Designing a nanobody against a HicB-like antitoxin

Target, a protein containing a HicB-like antitoxin domain: MRQFLVSITKEDDFFIARCPELNVTSQGESLEEAEKNIKEAIELYIESFGVDDLPQKVSKPYITFVEVAHA

Starting nanobody: QVQLVESGGGLVQAGGSLRLSCAASGRTDSIDLMGWFRQAPGKEREIVGAITWSGIATYYADSVRGRVTISRDYAQNTVYLQMNSLKPEDTAVYYCAAFDRSRKKNGKGPDYWDYWGQGTQVTVSS

Backbone model:
């Protein structure tokens, strides 16, 4: 099975889930709900376009945080 | 068993905005996704974006990122495509389509979508 990177942030009253690889966005009232909803959205995207239209899989991305001085 | 009718196309100047509508009728309870596609002259039909029938999730193609919004009016069974900051390269026939995951699929990409409207022309002049 293929993995997709998903980021989830709280925005106002909702948790917003984003999958940048596919430009899919979903939401939920909790972290768990947002994660469930984005998973279902990604699955439906793949069914509607087929696996052949997915972006080429790349090595696992490096995700990091860097600290910068305030401007 | 689902009919889709687009409206709202027309001529607009670059930098302008346009709102397309897609009215769905018939067995709309079978719809899982509504999508907007476009086909420019000499090009293949391409996805612009999609929304789940529930309205909870959206997808937008990279080519339109930040410039379009898809929304749904549940009372009217209508899906909208709001396009802003239009460019001449957005000139195309725009199609509304519906996807029913329960139907058997053949082909690739747009061929997986089960119902299609007739299309509406959008022309962006410089």
């Amino acid at each position: 099975m293929r993995q997709f990177l998903v980021s989830i942030t709280k925005e106002d009253d909702f948790f917003i889930a984003r999958c940048p690889e596919l430009n899919v966005t979903s939401q939920g009232e909790s972290l768990e709900e947002a994660e469930k909803n984005i998973k279902e959205a990604i699955e439906l995207y793949i069914e509607s376009f087929g696996v052949d239209d997915l972006p080429q899989k790349v090595s696992k991305p490096y995700i990091t945080f860097v600290e910068v001085a305030h401007a | 068993q689902v009919q889709l009718v687009e409206s709202g196309g027309g001529l607009v100047q670059a930098g302008g905005s346009l709102r397309l509508s897609c009215a769905a009728s018939g067995r709309t309870d079978s719809i899982d996704l509504m999508g907007w596609f476009r086909q420019a002259p000499g090009k293949e039909r391409e996805i612009v974006g999609a929304i789940t029938w529930s309205g909870i999730a959206t997808y937008y193609a990279d080519s339109v990122r930040g410039r379009v919004t898809i929304s749904r009016d549940y009372a009217q069974n209508t899906v909208y495509l709001q396009m802003n900051s239009l460019k001449p390269e957005d000139t195309a026939v725009y199609y509304c389509a519906a996807f029913d995951r329960s139907r058997k699929k053949n082909g690739k990409g747009p061929d997986y979508w089960d119902y299609w409207g007739q299309g509406t022309q959008v022309t962006v002049s410089s």

The site spans a target strand (Asn23 to Gln27) and a helix carrying Asn37, Leu44, Tyr45, Glu47, Ser48 and Phe49. The binder's CDR2 loop lies along the strand, while CDR1 and CDR3 face the helix. Residues are numbered sequentially along each chain, not by an antibody scheme. Every structure and binding outcome here is a computational prediction, with no experiment behind it. Each candidate makes replacements in the binder and is compared with the working design, the best one so far.

The first candidate is Tyr59→Asp + Lys108→Arg. Tyr59, in CDR2, rests against target Leu22, Asn23, Val24 and Tyr45, while Lys108, in CDR3, grazes target Asp52. The pair is predicted to bind far worse, and no reliable complex forms in the model. Putting a small, charged group on a mostly hydrophobic patch is the likelier cause.

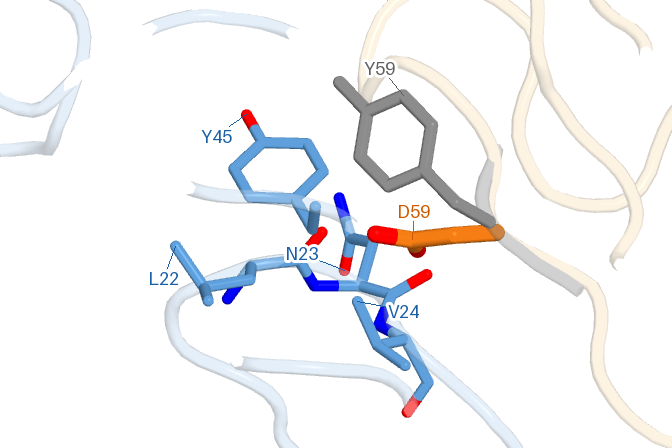
Tyr59→Asp beside target Leu22, Asn23, Val24 and Tyr45, with the old side chain gray, the new one orange and the target blue. In every panel, a dashed line is a polar contact in that particular model; only those that persist from model to model count as bonds in the text.

In Asp32→Ser + Gly109→Ile, the CDR1 aspartate contacts target Leu44, and the CDR3 glycine brushes target Ser48, Phe49 and Asp53. The modelled interaction gets much weaker, leaving the binder without a clear position. Isoleucine branches close to the backbone and may strain the loop, though the serine could also be responsible.

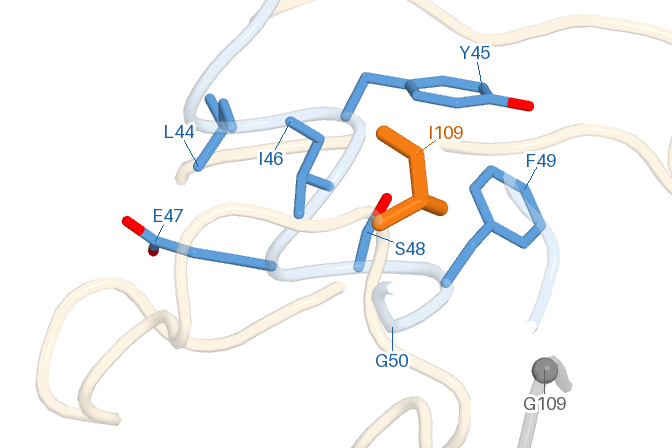
Gly109→Ile near the target stretch from Leu44 to Gly50.

Thr52→Ala + Tyr112→Met changes a CDR2 threonine at the edge of target Leu44 and a CDR3 tyrosine lying on target Ser48, Phe49 and Gly50. This is computed to be very unfavorable, with no dependable binding geometry. Methionine may cover the helix end poorly, or the threonine may help shape CDR2.

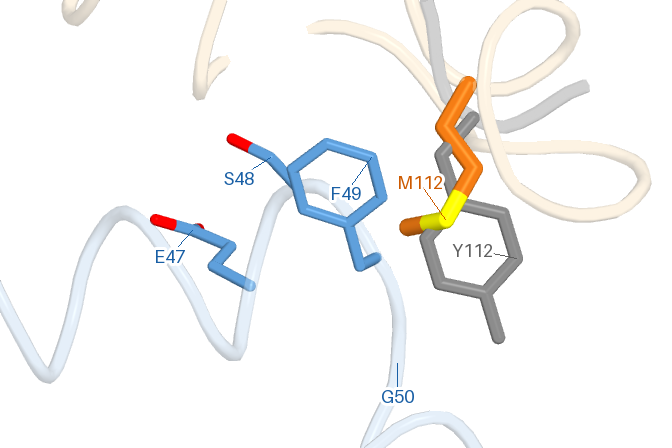
Tyr112→Met with target Glu47, Ser48, Phe49 and Gly50.

Leu33→Tyr acts alone, on a CDR1 leucine that touches target Leu44. Predicted binding is far worse, and the model cannot place the binder with confidence. Tyrosine's polar tip may find neither room nor a partner at this hydrophobic contact.

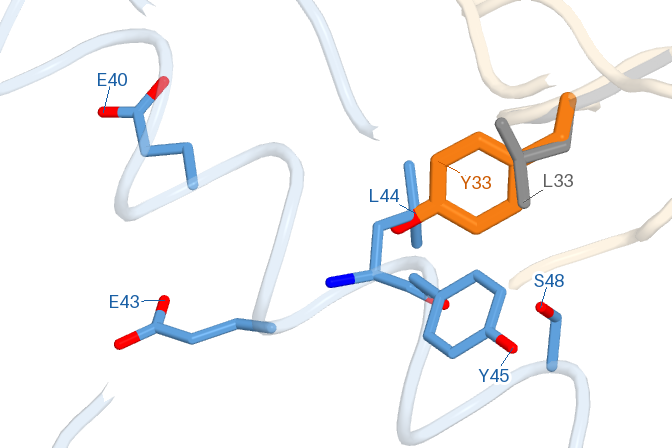
Leu33→Tyr near target Glu40, Glu43, Leu44, Tyr45 and Ser48.

Next comes Ala57→Ser + Phe99→Tyr. Ala57, in CDR2, sits against target Ser26, and Phe99, in CDR3, against target Leu44, Glu47 and Ser48. The modelled interaction gets stronger, and both replacements enter the working design. Ser57 adds a hydrogen bond to target Ser26, a plausible source of the gain, while Tyr99 stays on target Leu44 and Ser48. CDR3 also resettles: Gly109 gains a backbone hydrogen bond to target Ser48, and Tyr112 loses its packing.

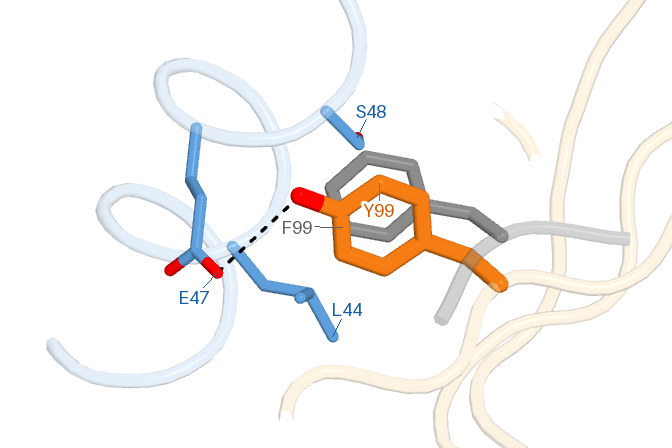
Phe99→Tyr with target Leu44, Glu47 and Ser48.

Met34→Ile + Tyr112→Arg alters a CDR1 and a CDR3 residue, neither of which now has a steady target contact. The candidate is predicted to bind better and is carried forward. Ile34 stays off the interface, but Arg112 hydrogen-bonds to the backbone of target Glu47 and lies across Ser48, Phe49 and Gly50, while the binder's Gly109 bond disappears. Arginine probably suits the exposed carbonyls at this helix end, although Ile34 could help from within the fold.

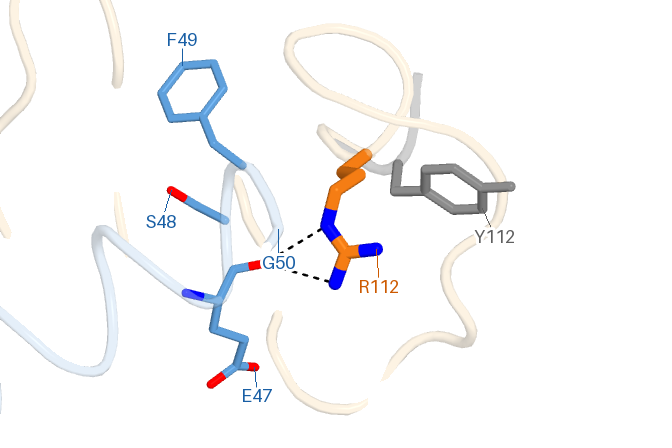
Tyr112→Arg with target Glu47, Ser48, Phe49 and Gly50.

In Leu33→Tyr + Tyr99→Glu, the leucine meets target Leu44, and the tyrosine, in this model, hydrogen-bonds to target Glu47 and leans on Ser48. The combination is computed to be strongly unfavorable and yields no convincing complex. Tyr33 had that effect alone, so little can be concluded about Glu99, although target Glu47 would be expected to repel it.

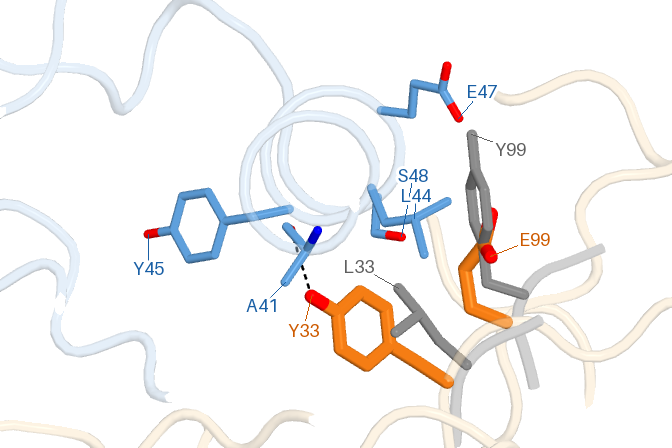
Leu33→Tyr + Tyr99→Glu among target Ala41, Leu44, Tyr45, Glu47 and Ser48.

Ile56→Val trims a CDR2 side chain that now rests on target Asn37. Predicted binding improves, and the working design takes the valine. Val56 touches both Gln27 and Asn37 of the target and forms a backbone hydrogen bond with Gln27, while binder Tyr60 loses one with target Asn23. The altered shape seems to let this end of CDR2 pair with the target strand.

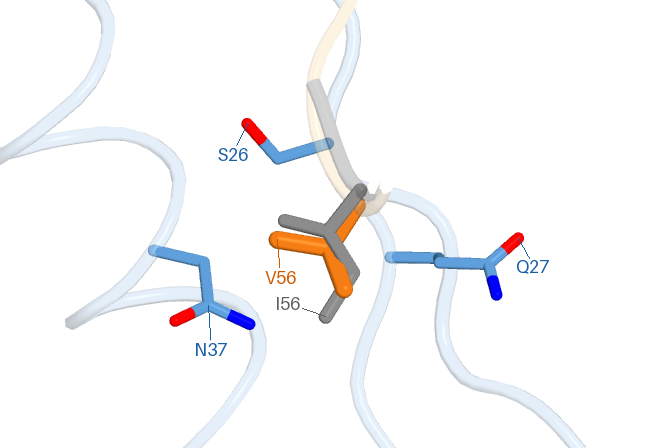
Ile56→Val with target Ser26, Gln27 and Asn37.

Leu33→Phe + Thr58→Arg involves the leucine on target Leu44 and a CDR2 threonine whose backbone hydrogen-bonds to that of target Thr25. The modelled interaction gets weaker. Phe33 still reaches target Leu44, but Arg58 holds no lasting contact. Threonine favors a strand conformation, so losing it may loosen the pairing.

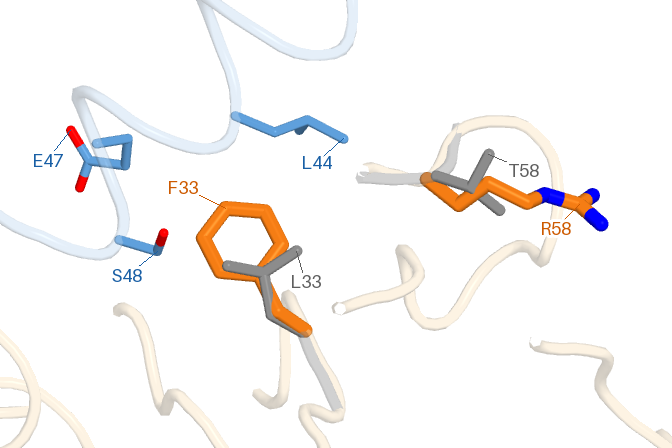
Leu33→Phe + Thr58→Arg, shown with target Leu44, Glu47 and Ser48.

Tyr99→Arg replaces a ring that covers target Leu44, Glu47 and Ser48 and hydrogen-bonds to the Glu47 backbone. It is predicted to bind worse. Arg99 forms a salt bridge with target Glu47, but binder Arg101 loses its own bridge to that residue, and binder Leu33 and Arg101 both leave target Leu44. The new charge apparently just displaces an existing one, at the cost of hydrophobic packing.

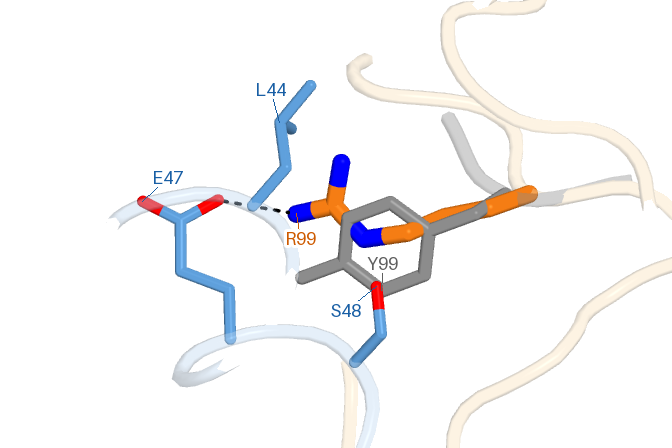
Tyr99→Arg with target Leu44, Glu47 and Ser48.

In Ser57→Lys + Gly109→Thr, the serine hydrogen-bonds to target Ser26, and the glycine skims target Ser48 and Phe49. The result is computed to be highly unfavorable, with no settled binding mode. Lysine may be too long for the space beside the strand, and threonine, branched like isoleucine, may be awkward in CDR3.

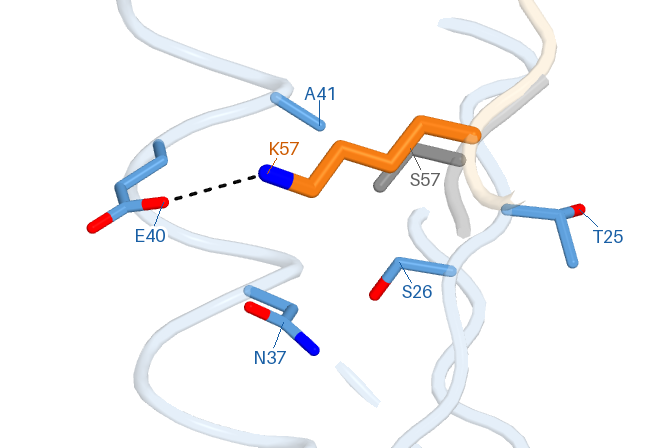
Ser57→Lys near target Thr25, Ser26, Asn37, Glu40 and Ala41.

Val56→Leu + Tyr59→Arg changes the valine paired with target Gln27 and the tyrosine on target Leu22, Asn23, Val24 and Tyr45. The modelled interaction gets far weaker, and the binder shifts on the target. Leu56 only grazes target Asn23, while Arg59 moves to target Tyr45, Phe49 and Leu54. The ring at position 59 probably helps hold CDR2 in register.

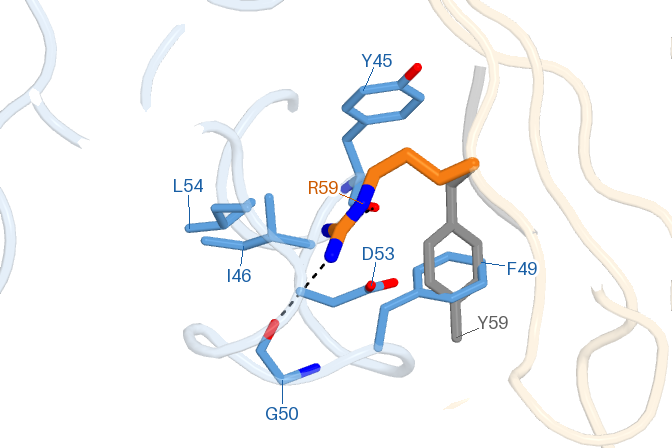
Tyr59→Arg among target Tyr45, Ile46, Phe49, Gly50, Asp53 and Leu54.

Arg112→Phe exchanges the residue that hydrogen-bonds to the backbone of target Glu47 and lies over Ser48 and Phe49. The replacement is computed to be unfavorable. Phe112 settles against target Leu44, Glu47 and Ser48, and binder Tyr99 loses contact with the latter two. The new ring cannot make arginine's hydrogen bond and appears to compete with its neighbor for space.

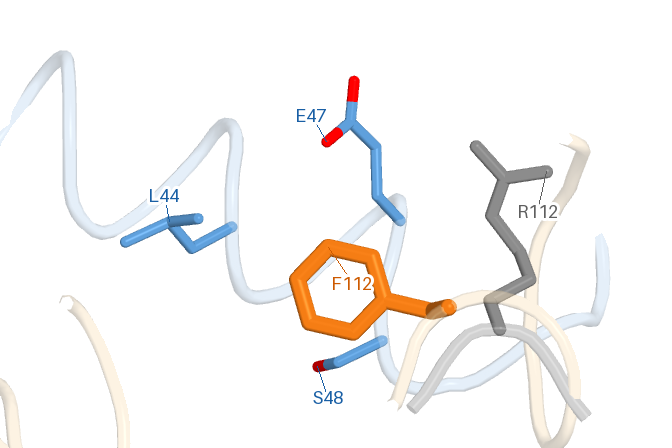
Arg112→Phe with target Leu44, Glu47 and Ser48.

Lys108→Glu reverses the charge of a residue that now only brushes target Phe49. Predicted binding is essentially unchanged, and lysine stays. Glu108 finds no steady partner, suggesting that this position lies at the fringe of the site.

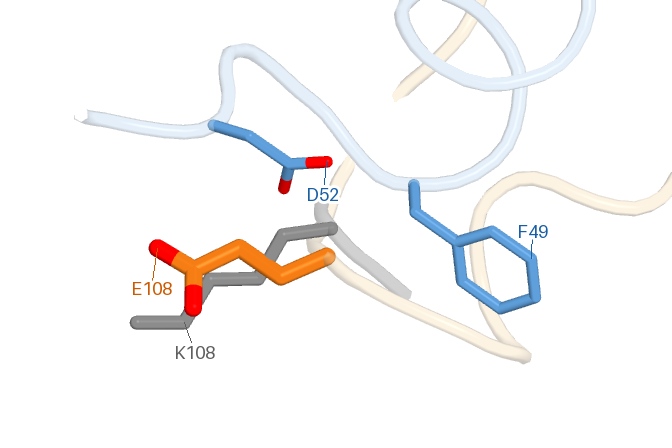
Lys108→Glu near target Phe49 and Asp52.

Val56→Leu is then tried alone, on the valine that pairs with target Gln27 and touches Asn37. The modelled interaction stays about the same, so valine is kept. Leu56 gives up target Asn37 but retains the backbone bond to Gln27, which seems to matter more than side-chain size. This points to Arg59 as the main cause of the earlier shift.

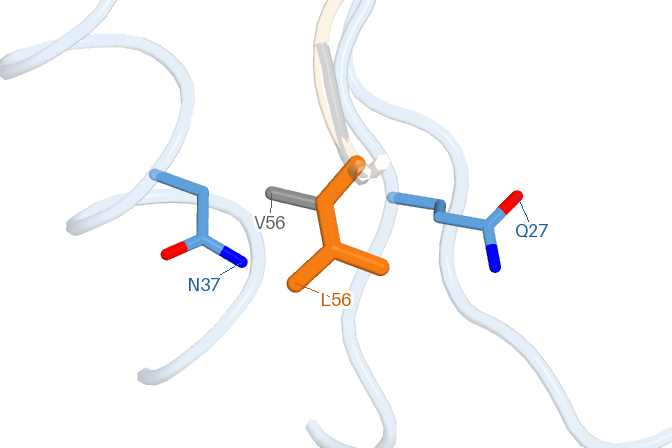
Val56→Leu with target Gln27 and Asn37.

Ser57→Pro + Arg112→Ser changes two hydrogen-bonding residues, the serine at target Ser26 and the arginine at the target Glu47 backbone. The candidate is predicted to bind much worse, and its placement is uncertain. Either replacement could explain this: proline tends to disrupt strands, and serine lacks arginine's reach.

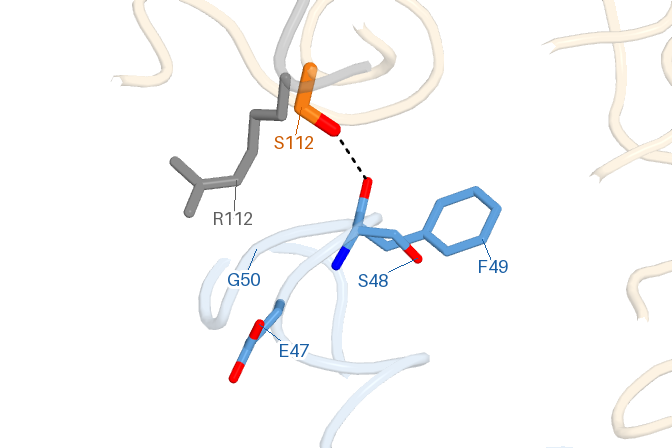
Arg112→Ser with target Glu47, Ser48, Phe49 and Gly50.

In Tyr99→Trp + Gly109→Gln, the tyrosine lies on target Leu44, Glu47 and Ser48, and the glycine just reaches target Ser48 and Phe49. The modelled interaction weakens. Trp99 covers the same residues, and Gln109 has no lasting contact. Binder Arg112 and Trp113 lose their hydrogen bonds to the backbone of target Glu47 and Ser48, perhaps because the larger ring pushes CDR3 away.

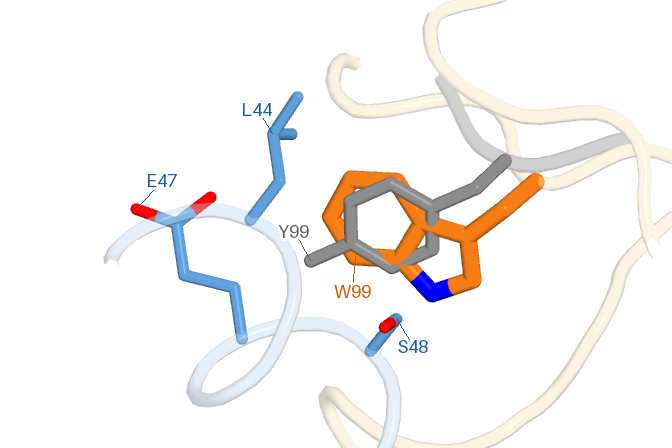
Tyr99→Trp with target Leu44, Glu47 and Ser48.

Tyr99→Phe + Gly109→Leu starts from the same contacts, with the tyrosine on the target helix and the glycine near target Phe49. The pair is computed to be favorable and joins the working design. Phe99 rests on target Glu47 and Ser48, while Leu109 and binder Tyr59 both gain contact with target Phe49. Leucine, which branches farther from the backbone than isoleucine, may cover that ring without straining the loop, though its effect is not isolated. The return of Phe99 also suggests that Ser57 supplied the earlier gain.

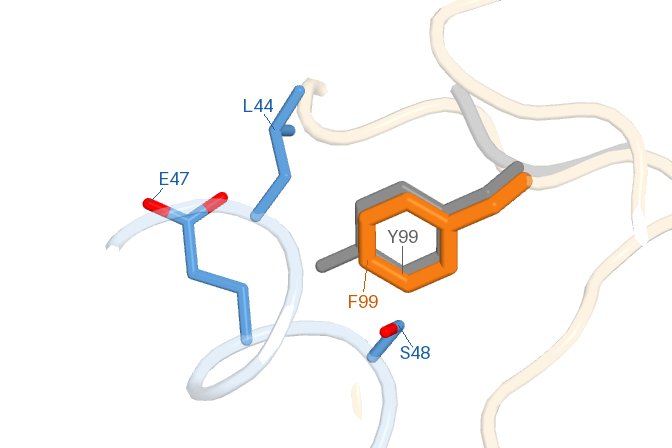
Tyr99→Phe with target Leu44, Glu47 and Ser48.

Leu33→Phe + Lys108→Arg changes the leucine on target Leu44 and a lysine now just within reach of target Asp53. Predicted binding holds about level, and neither replacement is kept. Phe33 maintains the Leu44 contact, and Arg108 forms a salt bridge with target Asp53, perhaps too exposed to add much. Since both are tolerated here, Asp59 and Arg58 probably account for the losses in their earlier pairings.

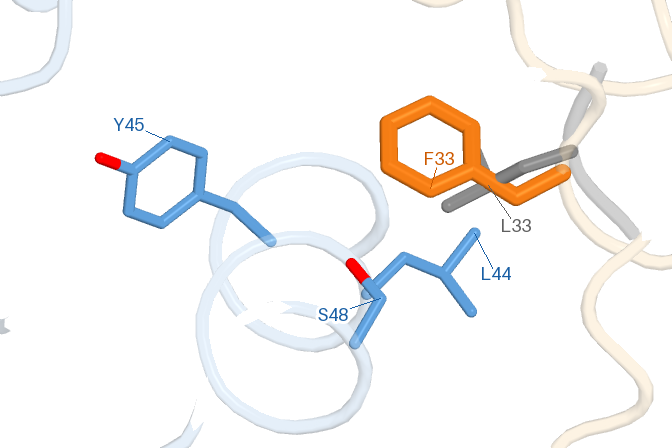
Leu33→Phe with target Leu44, Tyr45 and Ser48.

The best design overall carries Met34→Ile + Ile56→Val + Ala57→Ser + Gly109→Leu + Tyr112→Arg. It is predicted to bind far better than the starting nanobody, with a confidently modelled interface.

Its sequence is: QVQLVESGGGLVQAGGSLRLSCAASGRTDSIDLIGWFRQAPGKEREIVGAITWSGVSTYYADSVRGRVTISRDYAQNTVYLQMNSLKPEDTAVYYCAAFDRSRKKNGKLPDRWDYWGQGTQVTVSS

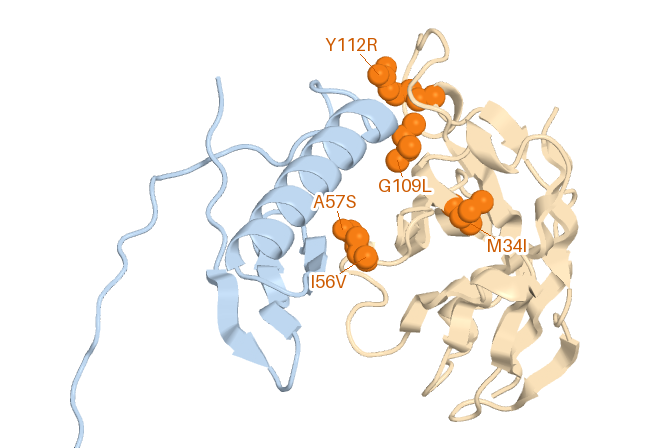
The final complex, with the target pale blue, the binder pale orange and the side chains that differ from the start as orange spheres.

Along the target strand, the predictions favor a CDR2 that pairs backbone to backbone. That means valine or leucine at binder position 56 opposite target Gln27, a small hydrogen-bonding serine at 57 for target Ser26, and threonine at 58 opposite target Thr25. The aromatic Tyr59 covers the target patch of Leu22, Val24, Tyr45 and Phe49, while framework Asp62 and Arg65 hydrogen-bond to target Asn23.

On the helix, they favor leucine or phenylalanine at binder position 33 for target Leu44, a single six-membered ring at 99, and leucine at 109 for target Phe49. Binder Arg101 supplies the salt bridge to target Glu47, and Arg112 and Trp113 hydrogen-bond to the backbone at the helix end. Charge at binder position 108 appears to matter little.

The predictions argue against tyrosine at binder position 33, arginine at 99, phenylalanine at 112 and a charge at 59. On evidence from paired replacements only, they also disfavor lysine or proline at 57, arginine at 58, tryptophan at 99, and isoleucine or threonine at 109.